A short stretch of helix on the imelysin-like domain-containing protein from a Cyclobacteriaceae bacterium poses a mixed chemical problem. Alanine, leucine and valine offer patches of nonpolar surface, but acidic side chains lie right beside them. A binder has to cover the greasy parts without stranding those charges away from water.

The target sequence: MGKRNFFTAMAIVFIAFWSCSTKPAPPTGQDGEGAMEAWKGLDDFHQLMATSFHPYHDSANVAPAKKLAGEMAVSASRWAQEKLPSRVDNDKVRQLLKDLESKAQALGDLVEVGDDPAIGESLTSLHDTFHLLQEAWKGDRE

The starting binder, a 67-residue miniprotein: QEPFTEEEQRVLRILERYPERFPFPYRRYLRYSRSRSPDRHRKLRAFARYLIRNGIFRAMEKAVAQQ

The predicted pose of the binder on its target:
């Protein structure tokens, strides 16, 4: 008679240090920034992203993401078609915006199928791509 | 022209078997499969890979296994 202990205890625990990766801001500080540049698509998407992501991140609640997935896809598509501010008008940013739009569409497709763990993973991936766009906007601003 | 991989074939088969369960992916599948474009095969493969890479195919498999 064999006994088997399956260790399925996935200790979750981690701590990622998010210590940021980063560094000091580059110091060139300057000037092109004296104009008040705004990136309207980023501001608009940010509101939807925060409203959908915080409940998931804080309490595993994907219901707001399910409700907002369609609006996020529309917002990402509109953002990808905007004229880019000059300091982010480059191929890397254009690719990130295409990726964001595709990921927002994929989230909407997952919501229609109804698998909450997959929705949470998709929402996290969308959030990570959005953060890359935020970092591109803050890049050499200083 | 490269054949569909086994996983890509399973994607297309689940869509054909359960069209009313996954109506929006199925409608996209129909539009590609009815295309007379020379790109039809490549677009169908790209669509199947989209569903695989984004976890949508896995979610579809899970949904039908629970029915």
């Amino acid at each position: 008679m064999g006994k088997r202990n399956f260790f399925t205890a996935m200790a979750i625990v981690f701590i990622a240090f998010w210590s940021c990766s980063t560094k000091p801001a580059p110091p060139t500080g300057q000037d092109g920034e004296g104009a008040m540049e705004a990136w309207k698509g980023l501001d608009d998407f940010h509101q939807l992203m925060a409203t959908s992501f915080h409940p998931y991140h804080d309490s595993a609640n994907v219901a707001p993401a399910k409700k907002l997935a369609g609006e996020m896809a529309v917002s990402a598509s509109r953002w990808a078609q905007e004229k880019l501010p000059s300091r982010v008008d480059n191929d890397k940013v254009r690719q990130l915006l295409k990726d964001l739009e595709s990921k927002a569409q994929a989230l909407g497709d997952l919501v229609e199928v109804g698998d909450d763990p997959a929705i949470g993973e998709s929402l996290t991936s969308l959030h990570d791509t959005f953060h890359l766009l935020q970092e591109a906007w803050k890049g050499d601003r200083e | 022209q490269e054949p569909f991989t086994e996983e890509e074939q399973r994607v297309l088969r689940i869509l054909e078997r359960y069209p009313e369960r996954f109506p929006f992916p199925y409608r996209r599948y129909l539009r590609y499969s009815r295309s007379r474009s020379p790109d039809r095969h490549r677009k169908l493969r790209a669509f199947a890979r989209y569903l695989i890479r984004n976890g949508i195919f896995r979610a579809m498999e899970k949904a039908v296994a629970q029915q």

All structures and outcomes here are computed, and none has been tested by experiment. Each design makes one mutation in the template, the best binder up to that point, and is compared with it.

## Phe22Asp

In the starting binder, Phe22 sits in a loop and rests its ring against the target's Val113. The first design swaps it for aspartate. The Phe22Asp variant is one to drop, with far worse predicted binding.

The model finds no reliable way to seat this variant on the target. Aspartate probably fails twice over: it removes a nonpolar partner for the valine and brings negative charge toward the target's Asp109 and Glu112.

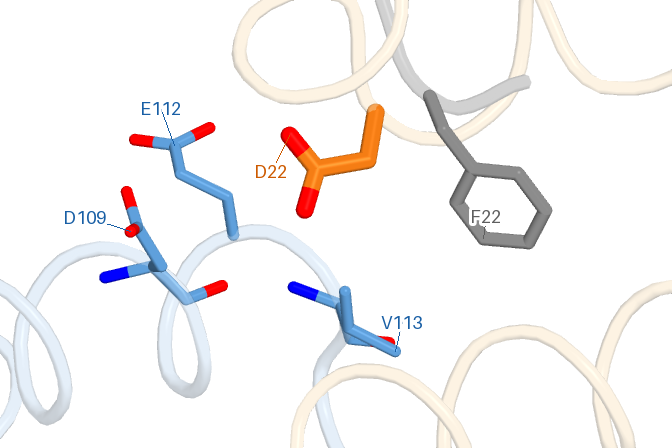
Phe22Asp overlaid on the earlier pose near Asp109, Glu112 and Val113, with the old side chain in gray, the new one in orange and target residues in blue. Dashes in these pictures mark polar contacts in a single prediction; the text goes by what most predictions agree on, which may be fewer bonds.

## Lys62Tyr

Lys62, on the binder's fourth helix, forms a salt bridge with Asp115 in a target loop. Here it becomes tyrosine. All told, the Lys62Tyr variant is predicted to bind much more weakly, and the template stays.

No dependable complex emerges. A neutral ring cannot replace the charge pairing, which may help hold this end of the interface in place.

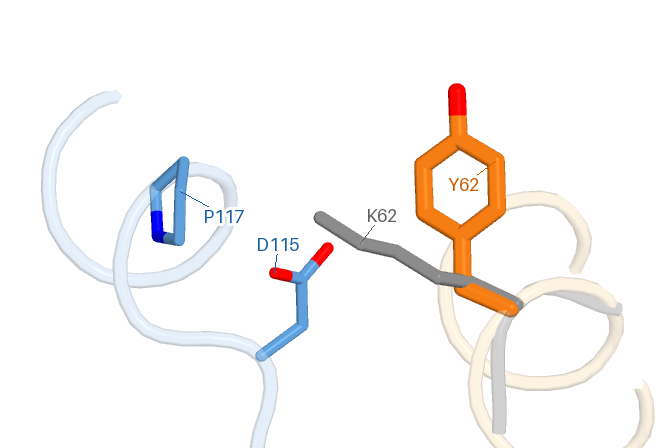
Lys62Tyr overlaid on the earlier pose, with the target's Asp115 and Pro117.

## Met60Phe

Also on the fourth helix, the binder's Met60 lies against the target's Val113. Phenylalanine keeps the position hydrophobic but changes its shape. I'd call Met60Phe a big loser for predicted binding.

The variant's placement on the target is uncertain. Methionine can bend to fit its surroundings, while a broad, rigid ring may crowd either the valine or the binder's own side chains.

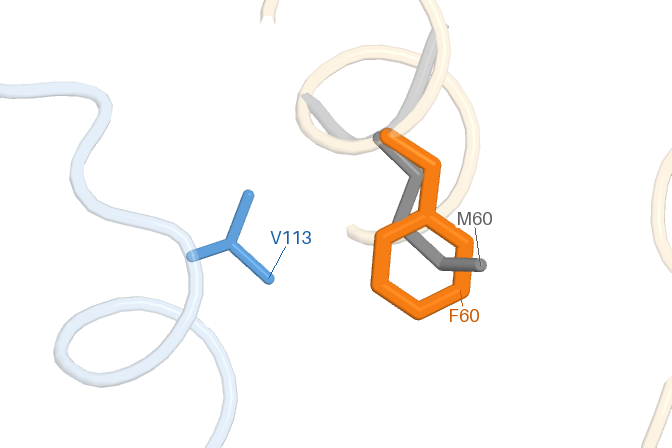
Met60Phe overlaid on the earlier pose, beside the target's Val113.

## Pro23Arg

Pro23 sits at the start of the binder's second helix and has no lasting contact with the target. This design replaces it with arginine. The computed verdict on Pro23Arg is strongly stabilizing for binding, and it becomes the template.

Arg23 makes no consistent contact either, but the binder's nearby Arg21 gains a hydrogen bond to the backbone of the target's Val113. The effect looks indirect. Removing proline's ring may let this segment settle differently, and extra positive charge may suit the acidic site.

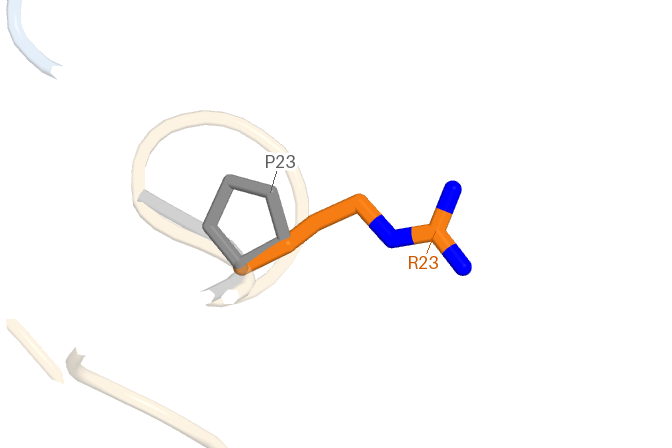
Pro23Arg with the old binder overlaid on the new pose and no target residue near enough to draw.

## Pro19Gly

Pro19, in the binder loop just upstream, also stays clear of the target. It changes to glycine, the most flexible residue. The Pro19Gly variant is a drop, as it is predicted to bind worse.

Gly19 remains out of contact. The binder's Pro25 now meets the target's Asp109, but Arg21 loses its hydrogen bond to Val113. Proline at this position may hold the loop in a shape that presents Arg21 to the target.

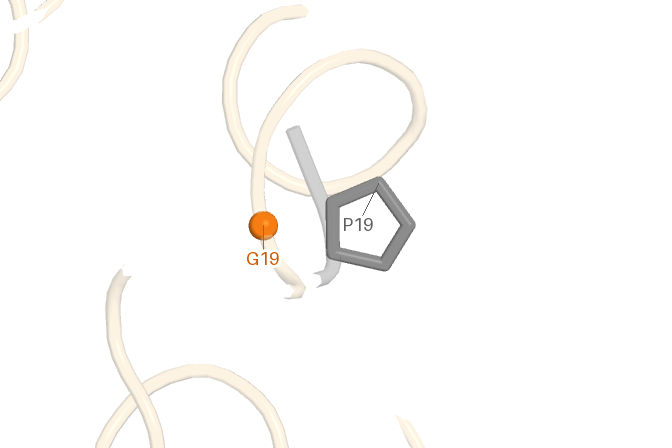
Pro19Gly, with no target residue close enough to appear.

## Phe24Arg

On the binder's second helix, Phe24 leans against the target's Glu112. Arginine takes its place. All told, the Phe24Arg variant binds more strongly in the model, so it joins Pro23Arg in the template.

Arg24 lies along the target's Gly108 and Glu112, forms a salt bridge with Asp109, and hydrogen-bonds to Glu112 through its own backbone. Arginine seems well matched here because its carbon stem can still cover surface while its charged tip pairs with an acid.

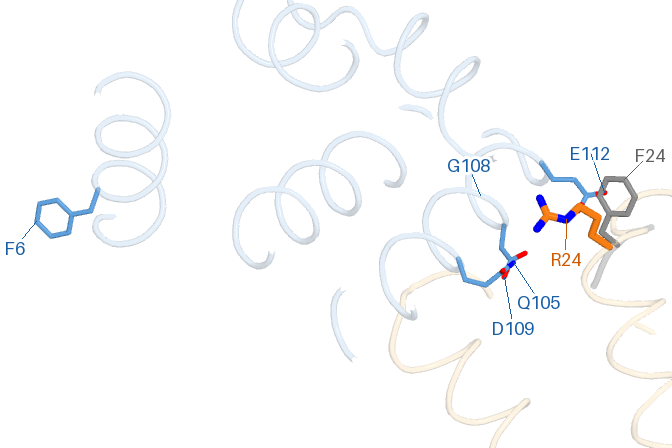
Phe24Arg among target residues including Gln105, Gly108, Asp109 and Glu112.

## Met60Arg

This design returns to the binder's Met60, the neighbor of the target's Val113, and puts arginine there. I'd call Met60Arg a loser by a wide margin in the predictions, and methionine stays.

The binder adopts a different pose, in which Arg60 has no stable hold on the target. Arginine is long and flexible like methionine, but its charge is probably costly in a spot beside a valine.

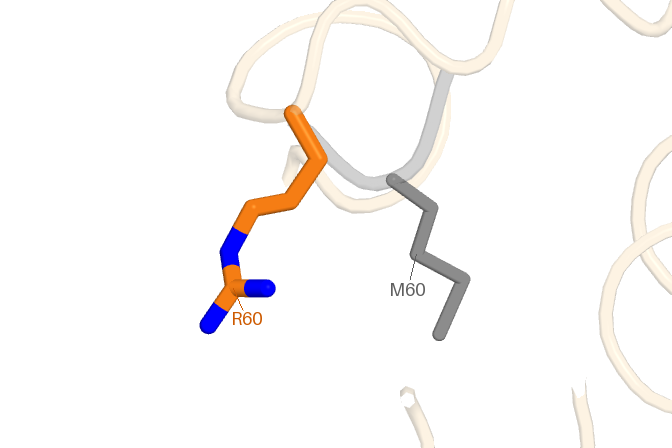
Met60Arg with the old binder overlaid on the new pose and no target residue within drawing range.

## Tyr50Arg

Tyr50, on the binder's third helix, covers the target's Ala106 and hydrogen-bonds to Asp109 and to the backbone of Gln105 and Ala106. It too is changed to arginine. For Tyr50Arg, the modeled effect is heavily destabilizing for binding, and the template is unchanged.

The model cannot settle on a bound arrangement. Although Asp109 is nearby, a long, charged side chain may be hard to accommodate so close to the face of the target helix.

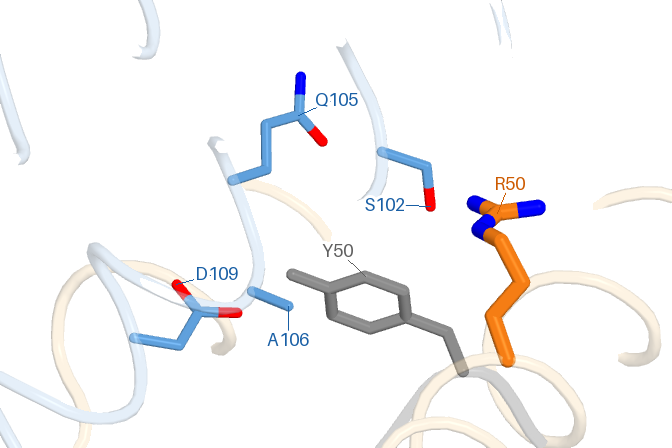
Tyr50Arg near the target's Ser102, Gln105, Ala106 and Asp109.

## Arg24Pro

The template's Arg24 touches the target's Gly108, pairs with Asp109, and meets Glu112 with both side chain and backbone. Now it becomes proline. The Arg24Pro variant gets dropped, since it is expected to bind far worse.

There is no trustworthy pose to inspect. Proline removes the charge and the backbone NH together, and it would sit directly before the binder's Pro25. Lost bonds and a distorted start to the helix could both contribute.

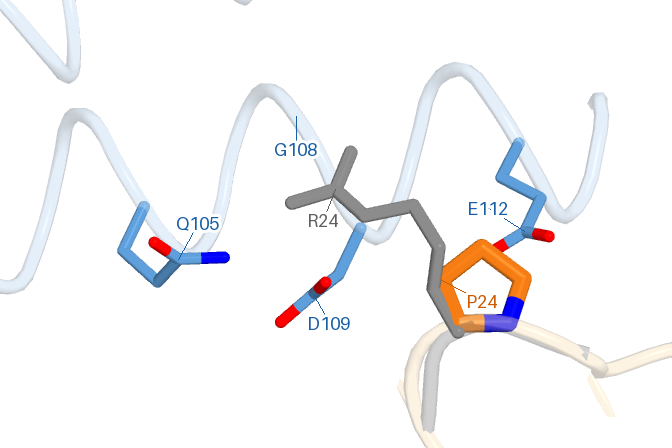
Arg24Pro overlaid on the earlier pose, with the target's Gln105, Gly108, Asp109 and Glu112.

## Ile56Thr

Ile56, on the binder's fourth helix, nestles among the target's Ala106, Asp109 and Leu110. Threonine is similarly branched, but smaller and polar. All told, Ile56Thr is predicted to weaken binding greatly, so isoleucine remains.

The variant has no well-defined position on the target. Threonine likely leaves a gap over Ala106 and Leu110 and puts a hydroxyl where a hydrocarbon fits better.

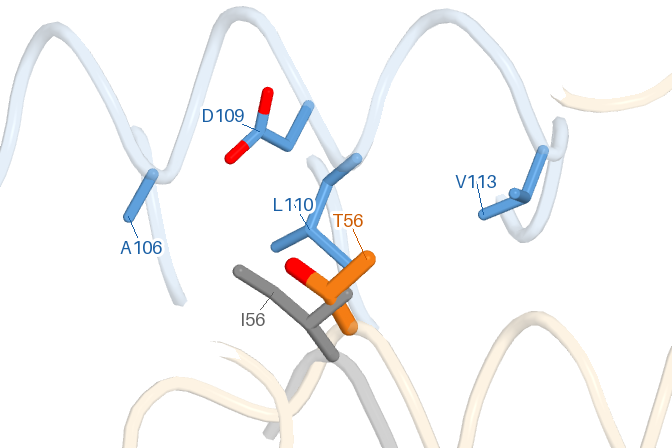
Ile56Thr facing the target's Ala106, Asp109, Leu110 and Val113.

## Asn54Phe

At the end of the binder's third helix, Asn54 touches the target's Ala106. This design substitutes phenylalanine. I'd call Asn54Phe a winner for predicted binding, and the template takes it on alongside Arg23 and Arg24.

Phe54 keeps the contact with Ala106 and extends to Ser102 and Lys103. The gain probably comes from covering more of the helix, since even a lysine offers a hydrocarbon stem for a ring to lie against.

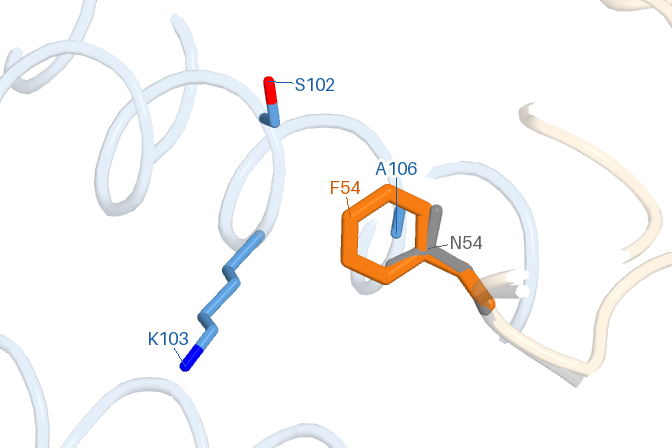
Asn54Phe beside the target's Ser102, Lys103 and Ala106.

## Tyr50Asn

In this template, Tyr50 lies against the target's Gln105 and Ala106 and still hydrogen-bonds to their backbone and to Asp109. It is replaced by the much smaller asparagine. The computed verdict on Tyr50Asn is roughly neutral for binding, and the template keeps its tyrosine.

Asn50 makes no persistent target contact, and the binder's Met60 slips off Val113. Meanwhile its Pro25 meets Asp109 and its Arg28 hydrogen-bonds to Gln105, which may compensate. Tyrosine's contacts therefore look dispensable here. Arginine may have failed through its length and charge, though it was tried before Phe54 was present.

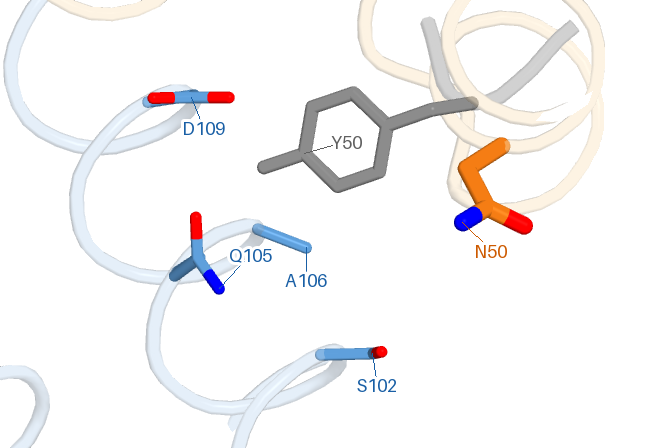
Tyr50Asn with the target's Ser102, Gln105, Ala106 and Asp109.

## Gly55Tyr

Gly55, in the loop between the binder's third and fourth helices, only grazes the target's Leu110. Tyrosine adds a large side chain there. The Gly55Tyr variant is predicted to bind worse, so it is set aside.

Tyr55 gets no better grip on Leu110. Elsewhere, the binder's Arg58 gains a salt bridge with the target's Glu121, and Lys62 adds close contact with Asp115. These gains do not explain the decline. The turn may need a backbone shape that comes easily only to glycine.

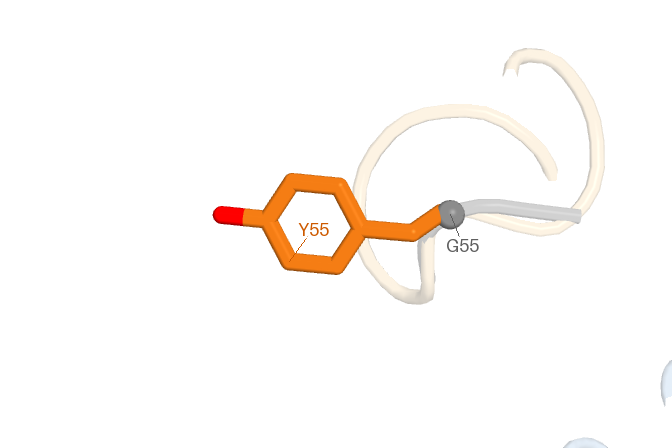
Gly55Tyr, with no target residue near enough to be shown.

## Met60Lys

The binder's Met60 still rests on the target's Val113, and this design tries lysine, another unbranched chain. All told, the Met60Lys variant binds much more weakly in the model and is not kept.

As with arginine, the pose changes and the new residue finds no regular partner on the target. Tyr50Asn lost the methionine's contact at no apparent cost, so the trouble probably lies in what the replacements bring: charge from lysine and arginine, and rigid bulk from phenylalanine.

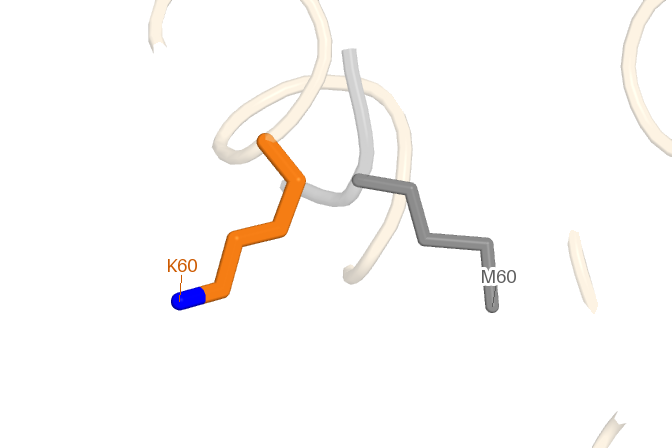
Met60Lys with the old binder overlaid on the new pose and no target residue close enough to draw.

## Phe22Tyr

Back in the binder's loop, Phe22 contacts the target's Val113. Tyrosine adds just a hydroxyl to the ring. I'd call Phe22Tyr a loser for predicted binding, and phenylalanine stays.

Tyr22 still lies against Val113, so the contacts do not account for the difference. The hydroxyl may be partly shielded from water without finding a partner. Together with the aspartate result, this suggests a preference for a fully nonpolar side chain.

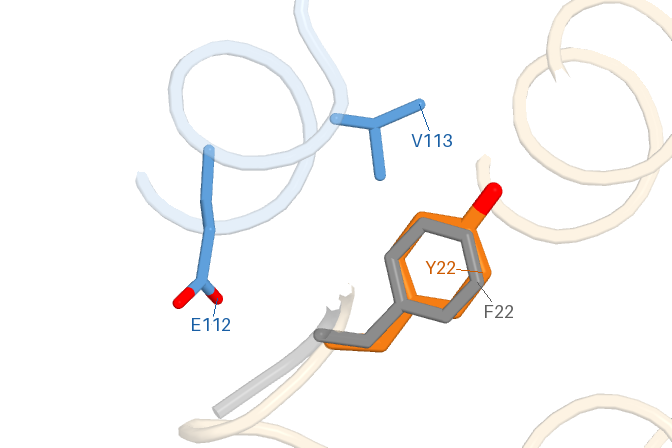
Phe22Tyr next to the target's Glu112 and Val113.

## Pro25Ile

Pro25, on the binder's second helix, only brushes the target's Asp109 and Glu112. This design changes it to isoleucine. The modeled effect of Pro25Ile is stabilizing for binding, and the mutation enters the template.

Ile25 sits against both acidic residues and makes a backbone hydrogen bond to Glu112. Replacing proline frees a backbone NH, and the unpaired NH groups at the start of a helix are natural partners for a carboxylate. That bond and the fuller side-chain contact probably both help.

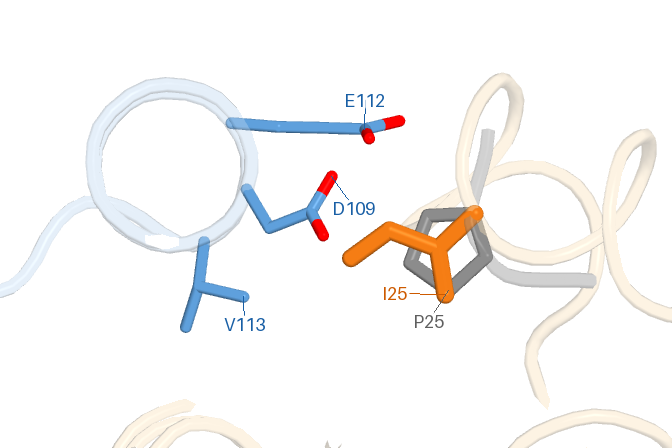
Pro25Ile alongside the target's Asp109, Glu112 and Val113.

## What this target wants

The best design overall is Pro23Arg/Phe24Arg/Pro25Ile/Asn54Phe. It is predicted to bind far better than the starting binder, and its interface is modeled with confidence.

Its sequence: QEPFTEEEQRVLRILERYPERFRRIYRRYLRYSRSRSPDRHRKLRAFARYLIRFGIFRAMEKAVAQQ

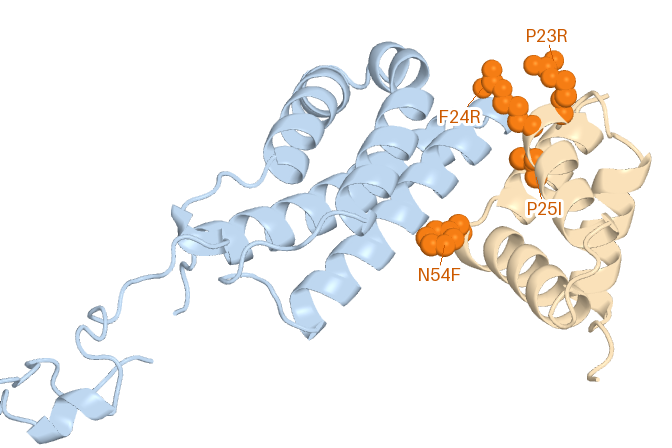
The final complex, with the target in pale blue, the binder in pale orange and the side chains that differ from the start as orange spheres.

The predictions favor nonpolar cover for the target's Ala106, Leu110 and Val113. The binder supplies it with isoleucine at 56, phenylalanine at 22 and flexible methionine at 60, joined by Ala59, while phenylalanine at 54 extends the cover to Ser102 and Lys103. Tyr50 adds hydrogen bonds, though asparagine does about as well there.

For the acidic residues, the models favor backbone hydrogen bonds and well-placed positive charge. In the final complex, the backbones of the binder's Arg23, Arg24 and Ile25 all bond to the target's Glu112, and Arg21 reaches the backbone of Glu112 and Val113. Lys62 pairs with Asp115, and Asp109 now forms its salt bridge with Arg28 instead of Arg24.

The predictions argue against proline at binder positions 23 to 25, against polar replacements at 22 and 56, and against giving up Lys62, Pro19 or Gly55. They also disfavor arginine at 50 and either positive charge or a rigid ring at 60. Even on this acidic site, a basic residue is expected to help only in the right place.